Biochemist: The target is the nitrate reductase delta subunit from Carboxydocella.

Target sequence: MNSEIWFELADALKEPEDWNYRDDYLEAFVHPKTRIIPVESLFRPWSEGEKTELPFARQKGYLLSDRALHMRELLNQYGLEIPPEMQETPDHLIIELEFLGFLLANGKGEEAKAFVGEHLDWVPELVENARGKLPADNRYLKVLQEIEAKIKEYFA

Starting minibinder: NSKYKNNVGSHLYILSIEEIAEKLEEYKEEAQEVIESKDPRLFREALDALRGRINYVSSMEGVDEELKKKVYDKLVEYYNELEKVYEAQ

In silico complex, binder last:
Amino acid sequence: MNSEIWFELADALKEPEDWNYRDDYLEAFVHPKTRIIPVESLFRPWSEGEKTELPFARQKGYLLSDRALHMRELLNQYGLEIPPEMQETPDHLIIELEFLGFLLANGKGEEAKAFVGEHLDWVPELVENARGKLPADNRYLKVLQEIEAKIKEYFA
Amino acid sequence: NSKYKNNVGSHLYILSIEEIAEKLEEYKEEAQEVIESKDPRLFREALDALRGRINYVSSMEGVDEELKKKVYDKLVEYYNELEKVYEAQ
């Protein structure tokens, strides 16, 4: 029951079957001027470990941050696999929402709460980024705002 | 009548013991890439991932027990090799 809303929200981020929404999709995820990239690593420091000495380690905007590596660990712990085209972004919002849905569907409520706090805390920043780049009536901006609202509603 | 079967969405899927067995060479290659990287964060994450896979396989029920043991033993082999190299650094 609760799990299905998260699967539905993840599906709402996919390329649409309805041609009426295709331009909104291209604007949100493809066109270089306006696109947003819904990947957690881009909104977090590349490394958060105390032993990392690289000068750029505390900077944001790099793929495969510690957040992405931890997502890979979590997926492996539960025997879950990512589609081939998403193997480099295990921390894509679609994957994270589906993992949340999976945890809830399997009665892992405490794990789901921890997961939201650890891996979905970047969603408000994503929405702010999207508001800066997308028109207010863009379908995918509305979906991102709905995701933020549902996280707050269910896990605040 | 949910359109989402097996408690997963449209993108993630659950690996069977047969699918994990088919991926053993891939897991070995991934571990070797981590060894070559010499990146301590990649070592730690890979060790945790292998431990998770080992625990998942160990928990599986209703599967081919001979295949389960083969897969388990291989995953432990990869874990031990990776851990040995990590500790030597």

Structural biologist: All structures and binding effects discussed here are computed, not measured.

Biochemist: What does the binder substitution I14Q do?

Structural biologist: It is superior by the score and becomes the running best. In the binder's N-terminal loop, I14 rests against target F102. Glutamine keeps that contact, touches target L80 and hydrogen-bonds to the target's Y78 backbone. That bond, impossible for an isoleucine side chain, probably explains the gain.

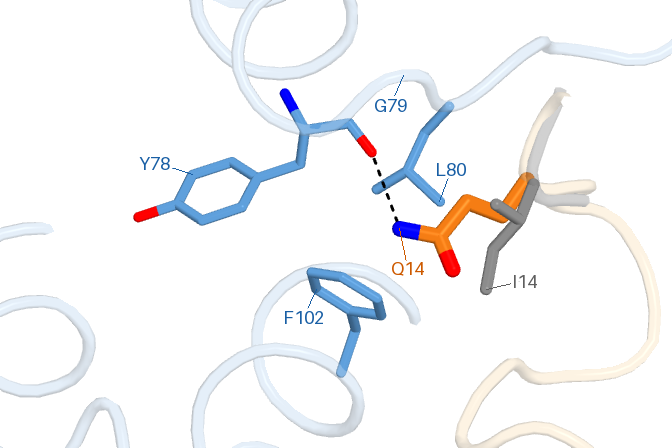
I14Q, with the old side chain gray, the new one orange, and target Y78, G79, L80 and F102 blue. Here and below, any dashes link polar atoms that lie close in one sampled model; the text goes by what most predictions agree on, which may be fewer bonds.

Biochemist: And G9A with Q14S, in the same loop?

Structural biologist: That variant is far inferior by the score, with no reliable placement on the target. Binder G9 lies near target F7 and E98, where a methyl group might crowd, and serine may fall short of the backbone that Q14 reaches. Either could be responsible.

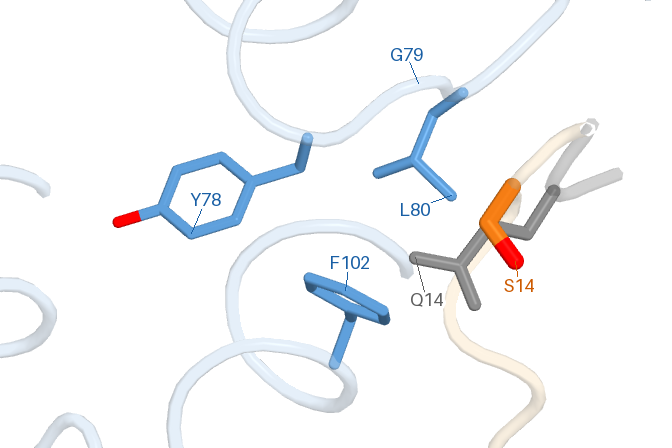
Q14S overlaid on the earlier pose, near target Y78, L80 and F102.

Biochemist: How about S10T, L15P and R41N?

Structural biologist: Far inferior by the score, and the binding mode is unresolved. Threonine adds a branch where binder S10 bonds to target D11 and E98. Proline could disrupt L15's backbone pairing with target G79. In the binder's second helix, asparagine cannot reproduce R41's salt bridge to target D66. These effects cannot be separated.

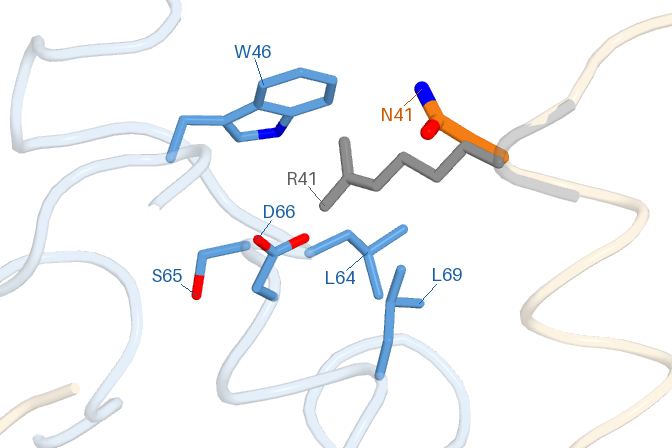
R41N overlaid on the earlier pose, near target W46, L64, D66 and L69.

Biochemist: What comes of N7S, H11F and D48I?

Structural biologist: The score rates this variant inferior. Binder position 7 loses contact with target A105, while helix position 48 sheds a like charge beside target E73. Phenylalanine retains much of H11's packing but lacks its side-chain hydrogen bond to target E98, one plausible cost among the three substitutions.

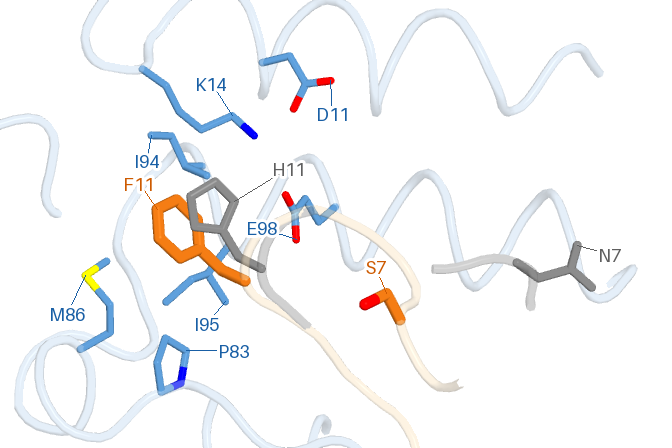
H11F and N7S, with target K14, P83, I94 and E98.

Biochemist: And N7H with L12A?

Structural biologist: The pair is far inferior by the score and yields no trustworthy complex. Binder L12 nestles among target L75, I95, E98 and F99. Alanine would probably leave that largely hydrophobic pocket underfilled, though N7H, near target A105, may contribute.

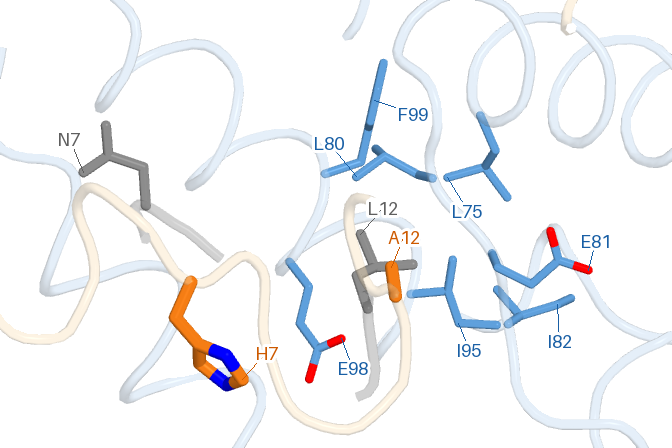
L12A and N7H, with target L75, I95, E98 and F99.

Biochemist: What about S2N?

Structural biologist: It is about level by the score, so the running best stands. Binder S2 only grazes target E4, and asparagine makes no lasting contact.

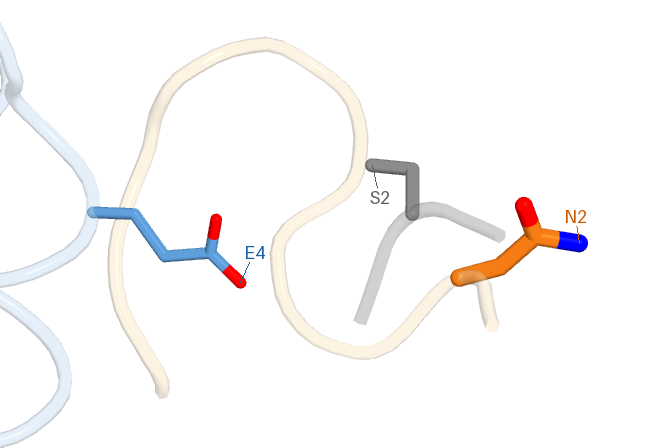
S2N beside target E4.

Biochemist: And S2N together with A49F?

Structural biologist: This variant is superior by the score, and both substitutions carry forward. Since S2N alone changes little, A49F in the second helix is the likely cause. Alanine only brushes target N76, whereas F49's backbone and binder R53 now hydrogen-bond to it, although binder R41 loses its contacts with target W46, L64 and D66. The helix may settle differently; the contacts show no role for the ring itself.

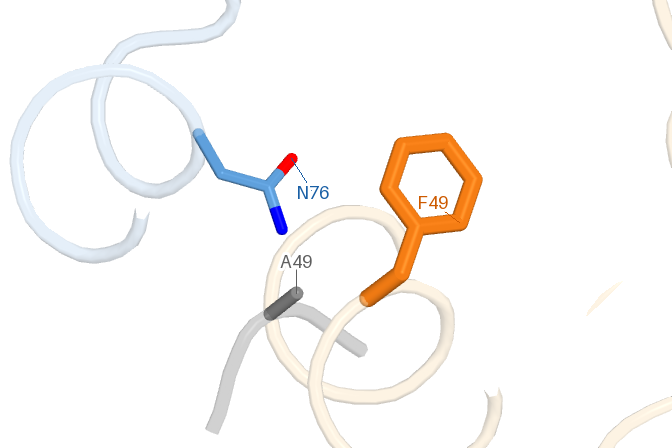
A49F beside target N76.

Biochemist: How do S10R and F49Y fare?

Structural biologist: They are inferior by the score. Arginine trades serine's hydrogen bond to target D11 for a salt bridge, but brings positive charge near target K14. Tyrosine adds packing on target N76 and a bond to target E81, while binder Y4 loses touch with target E8. Repulsion may outweigh the gains, but neither substitution is isolated.

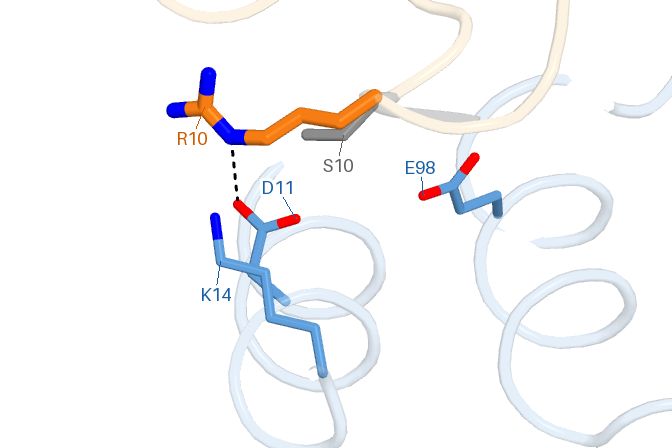
S10R with target D11, K14 and E98.

Biochemist: What happens with L15K?

Structural biologist: By the score, it is far inferior. Like leucine, this loop lysine pairs its backbone with target G79 and lies against target E81, but the binder shifts on the target. The unchanged local contacts don't explain the drop.

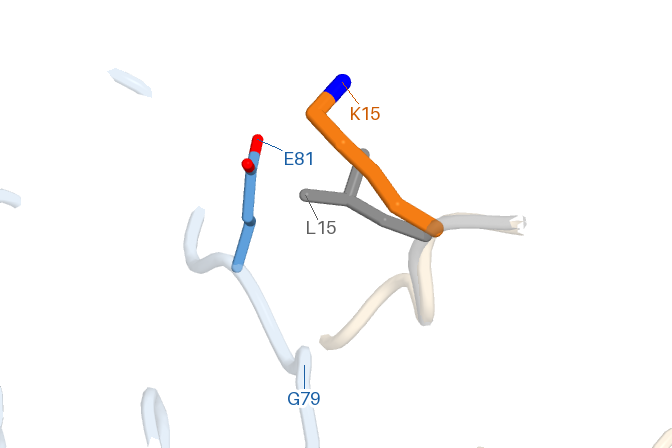
L15K with target G79 and E81.

Biochemist: And S10F, L12R and Q14L?

Structural biologist: That combination is far inferior by the score, leaving the binder's position uncertain. It removes the side-chain groups that bond to target D11 and Y78, and puts a charge where leucine fills the hydrophobic pocket. Any of these could hurt.

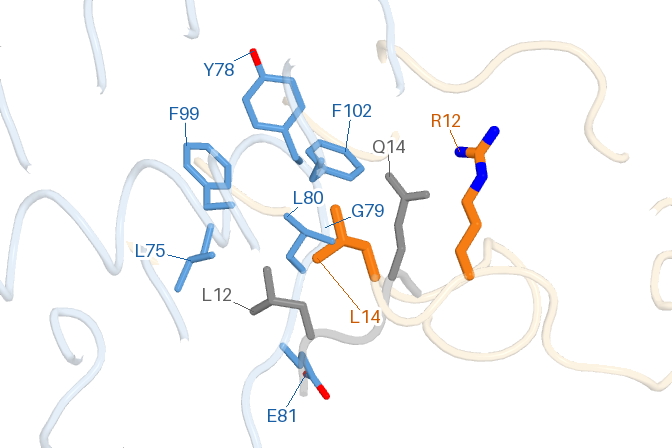
L12R and Q14L overlaid on the earlier pose, near target L75, Y78, F99 and F102.

Biochemist: What about L12N with Y56W?

Structural biologist: Far inferior by the score, with no dependable docking. Polar asparagine probably suits L12's pocket poorly. However, tryptophan also enlarges binder Y56, a helix residue lying against target Q77, Y78 and G79, so the cause stays open.

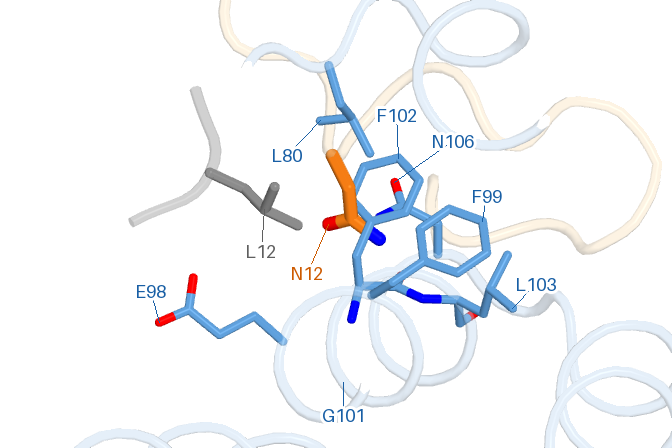
L12N overlaid on the earlier pose, near target L80, E98, F99 and F102.

Biochemist: What does G9I do?

Structural biologist: It proves far inferior by the score. Isoleucine presses against target F7 and E98, which glycine only skims. Binder H11 gains contacts, while binder Y4 loses those with target E8 and D11. I infer that the loop needs glycine's small size or backbone freedom.

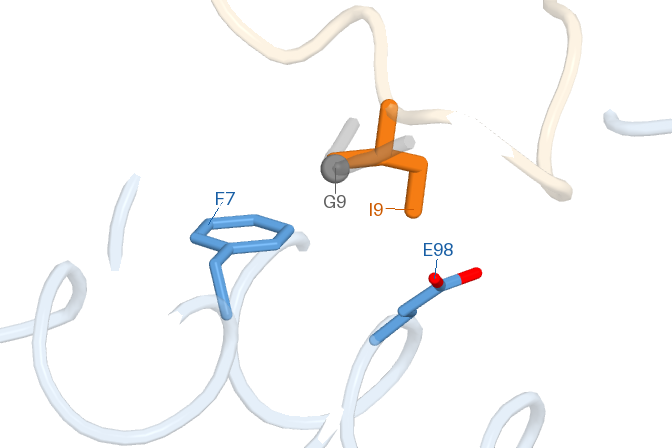
G9I with target F7 and E98.

Biochemist: How about N1M, N7R and F49N?

Structural biologist: The variant is superior by the score, and all three join the running best. Binder position 1 still makes no stable contact, and position 7 lets go of target A105. Where F49 offers only a backbone bond, N49 hydrogen-bonds to both target N76 and the target's E73 backbone, which plausibly suits this polar surface. Binder V8, S10 and R41 gain contacts with target F7, K14 and W46, respectively, while binder Y4 loses contacts. No single substitution can take the credit.

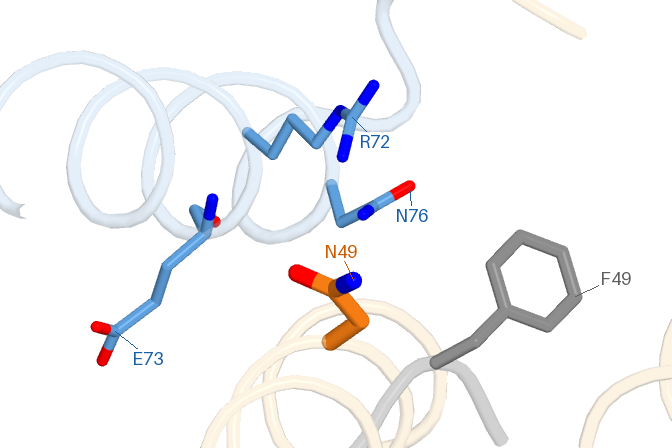
F49N with target R72, E73 and N76.

Biochemist: And G9N?

Structural biologist: The score marks it as far inferior. Unlike glycine, asparagine packs against target F7 and E98 and hydrogen-bonds to target D11 and E98, but binder S10 loses its backbone bond to that glutamate. As with isoleucine, a side chain here seems to disturb the loop despite adding contacts.

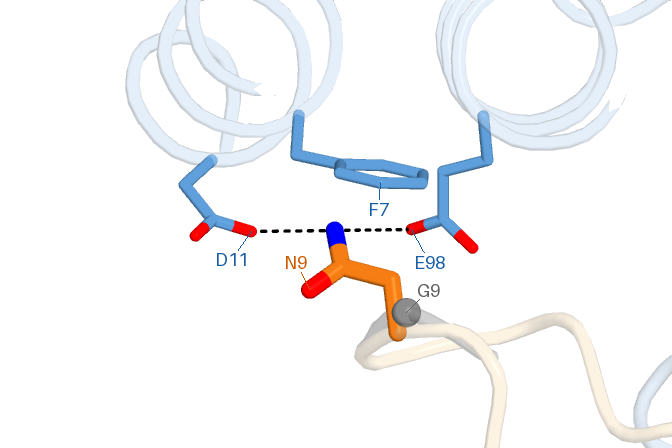
G9N with target F7, D11 and E98.

Biochemist: What comes of V8A, Y13L and R53D?

Structural biologist: They are far inferior by the score, and no convincing complex emerges. Alanine trims binder V8, which touches target F7 and F102. Binder Y13 pairs with target E81 through its backbone, so leucine's effect is unclear. Aspartate shortens binder R53, a partner of target N76, and reverses its charge. The blame may be shared.

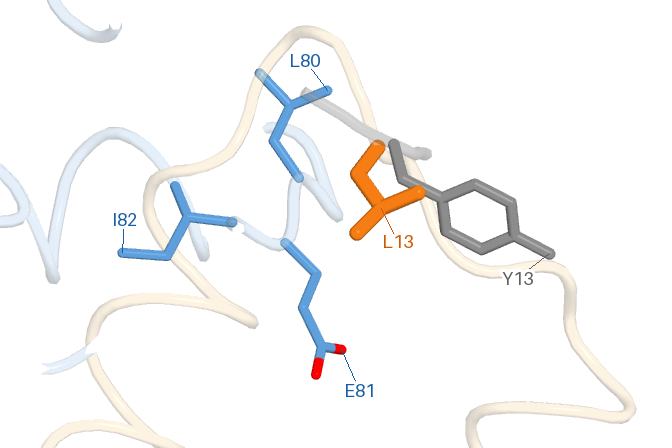
Y13L overlaid on the earlier pose, near target L80, E81 and I82.

Biochemist: And S10R with R53T?

Structural biologist: This pair is far inferior by the score and cannot be placed with confidence. Binder S10 bonds to target D11 and K14, and arginine might repel that lysine, as suspected earlier. Threonine may also be too short to reach target N76 as R53 does.

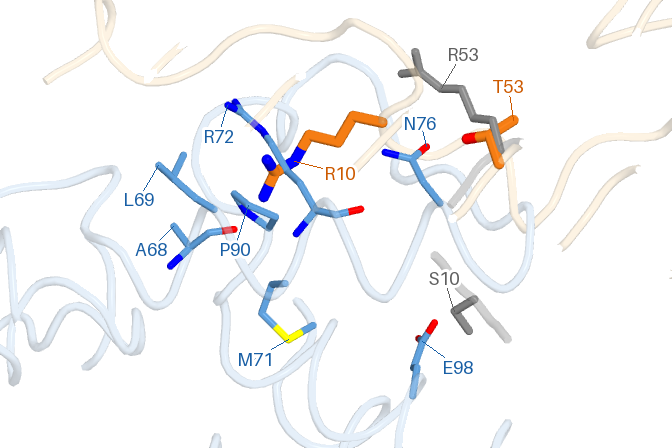
S10R and R53T overlaid on the earlier pose, with target L69, R72, N76 and E98.

Biochemist: Which design is best overall?

Structural biologist: The one carrying N1M, S2N, N7R, I14Q and A49N. It is far superior to the start by the score, and its interface is confidently predicted.

Final sequence: MNKYKNRVGSHLYQLSIEEIAEKLEEYKEEAQEVIESKDPRLFREALDNLRGRINYVSSMEGVDEELKKKVYDKLVEYYNELEKVYEAQ

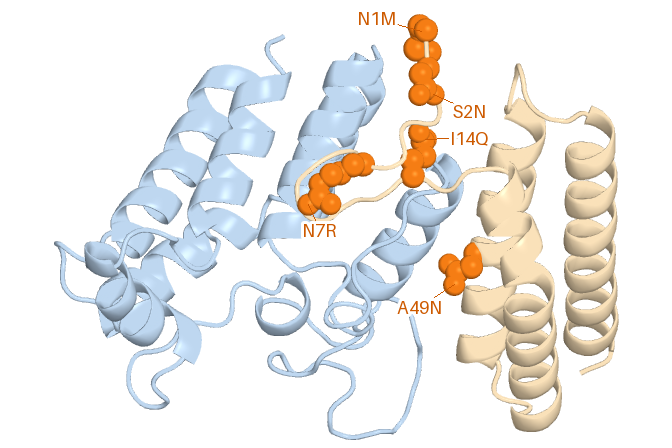
The final complex, with the target pale blue, the binder pale orange and side chains differing from the start as orange spheres.

Biochemist: What does this target want from a binder?

Structural biologist: The predictions favor a closely fitted loop at binder positions 8 to 15. Hydrophobic V8 meets target F7 and F102, and L12 fills the pocket lined by target L75, I95 and F99. Position 9 favors glycine. Small, polar S10 bonds to target D11 and K14, while H11's side chain and the loop backbone hold target E98. Q14 reaches the target's Y78 backbone, and binder Y13 and L15 pair backbone to backbone with target E81 and G79.

On the binder's second helix, the favored design offers R41 to target D66, hydrogen-bonding N49 and R53 to target N76, and aromatic Y56 to target Y78 and G79.

Single substitutions argue for glutamine at binder position 14, and against larger residues at 9 or lysine at 15. Less directly, combined substitutions argue against arginine at 10, small or polar residues at 12, and short ones at 53. Extra contacts alone do not ensure stronger predicted binding.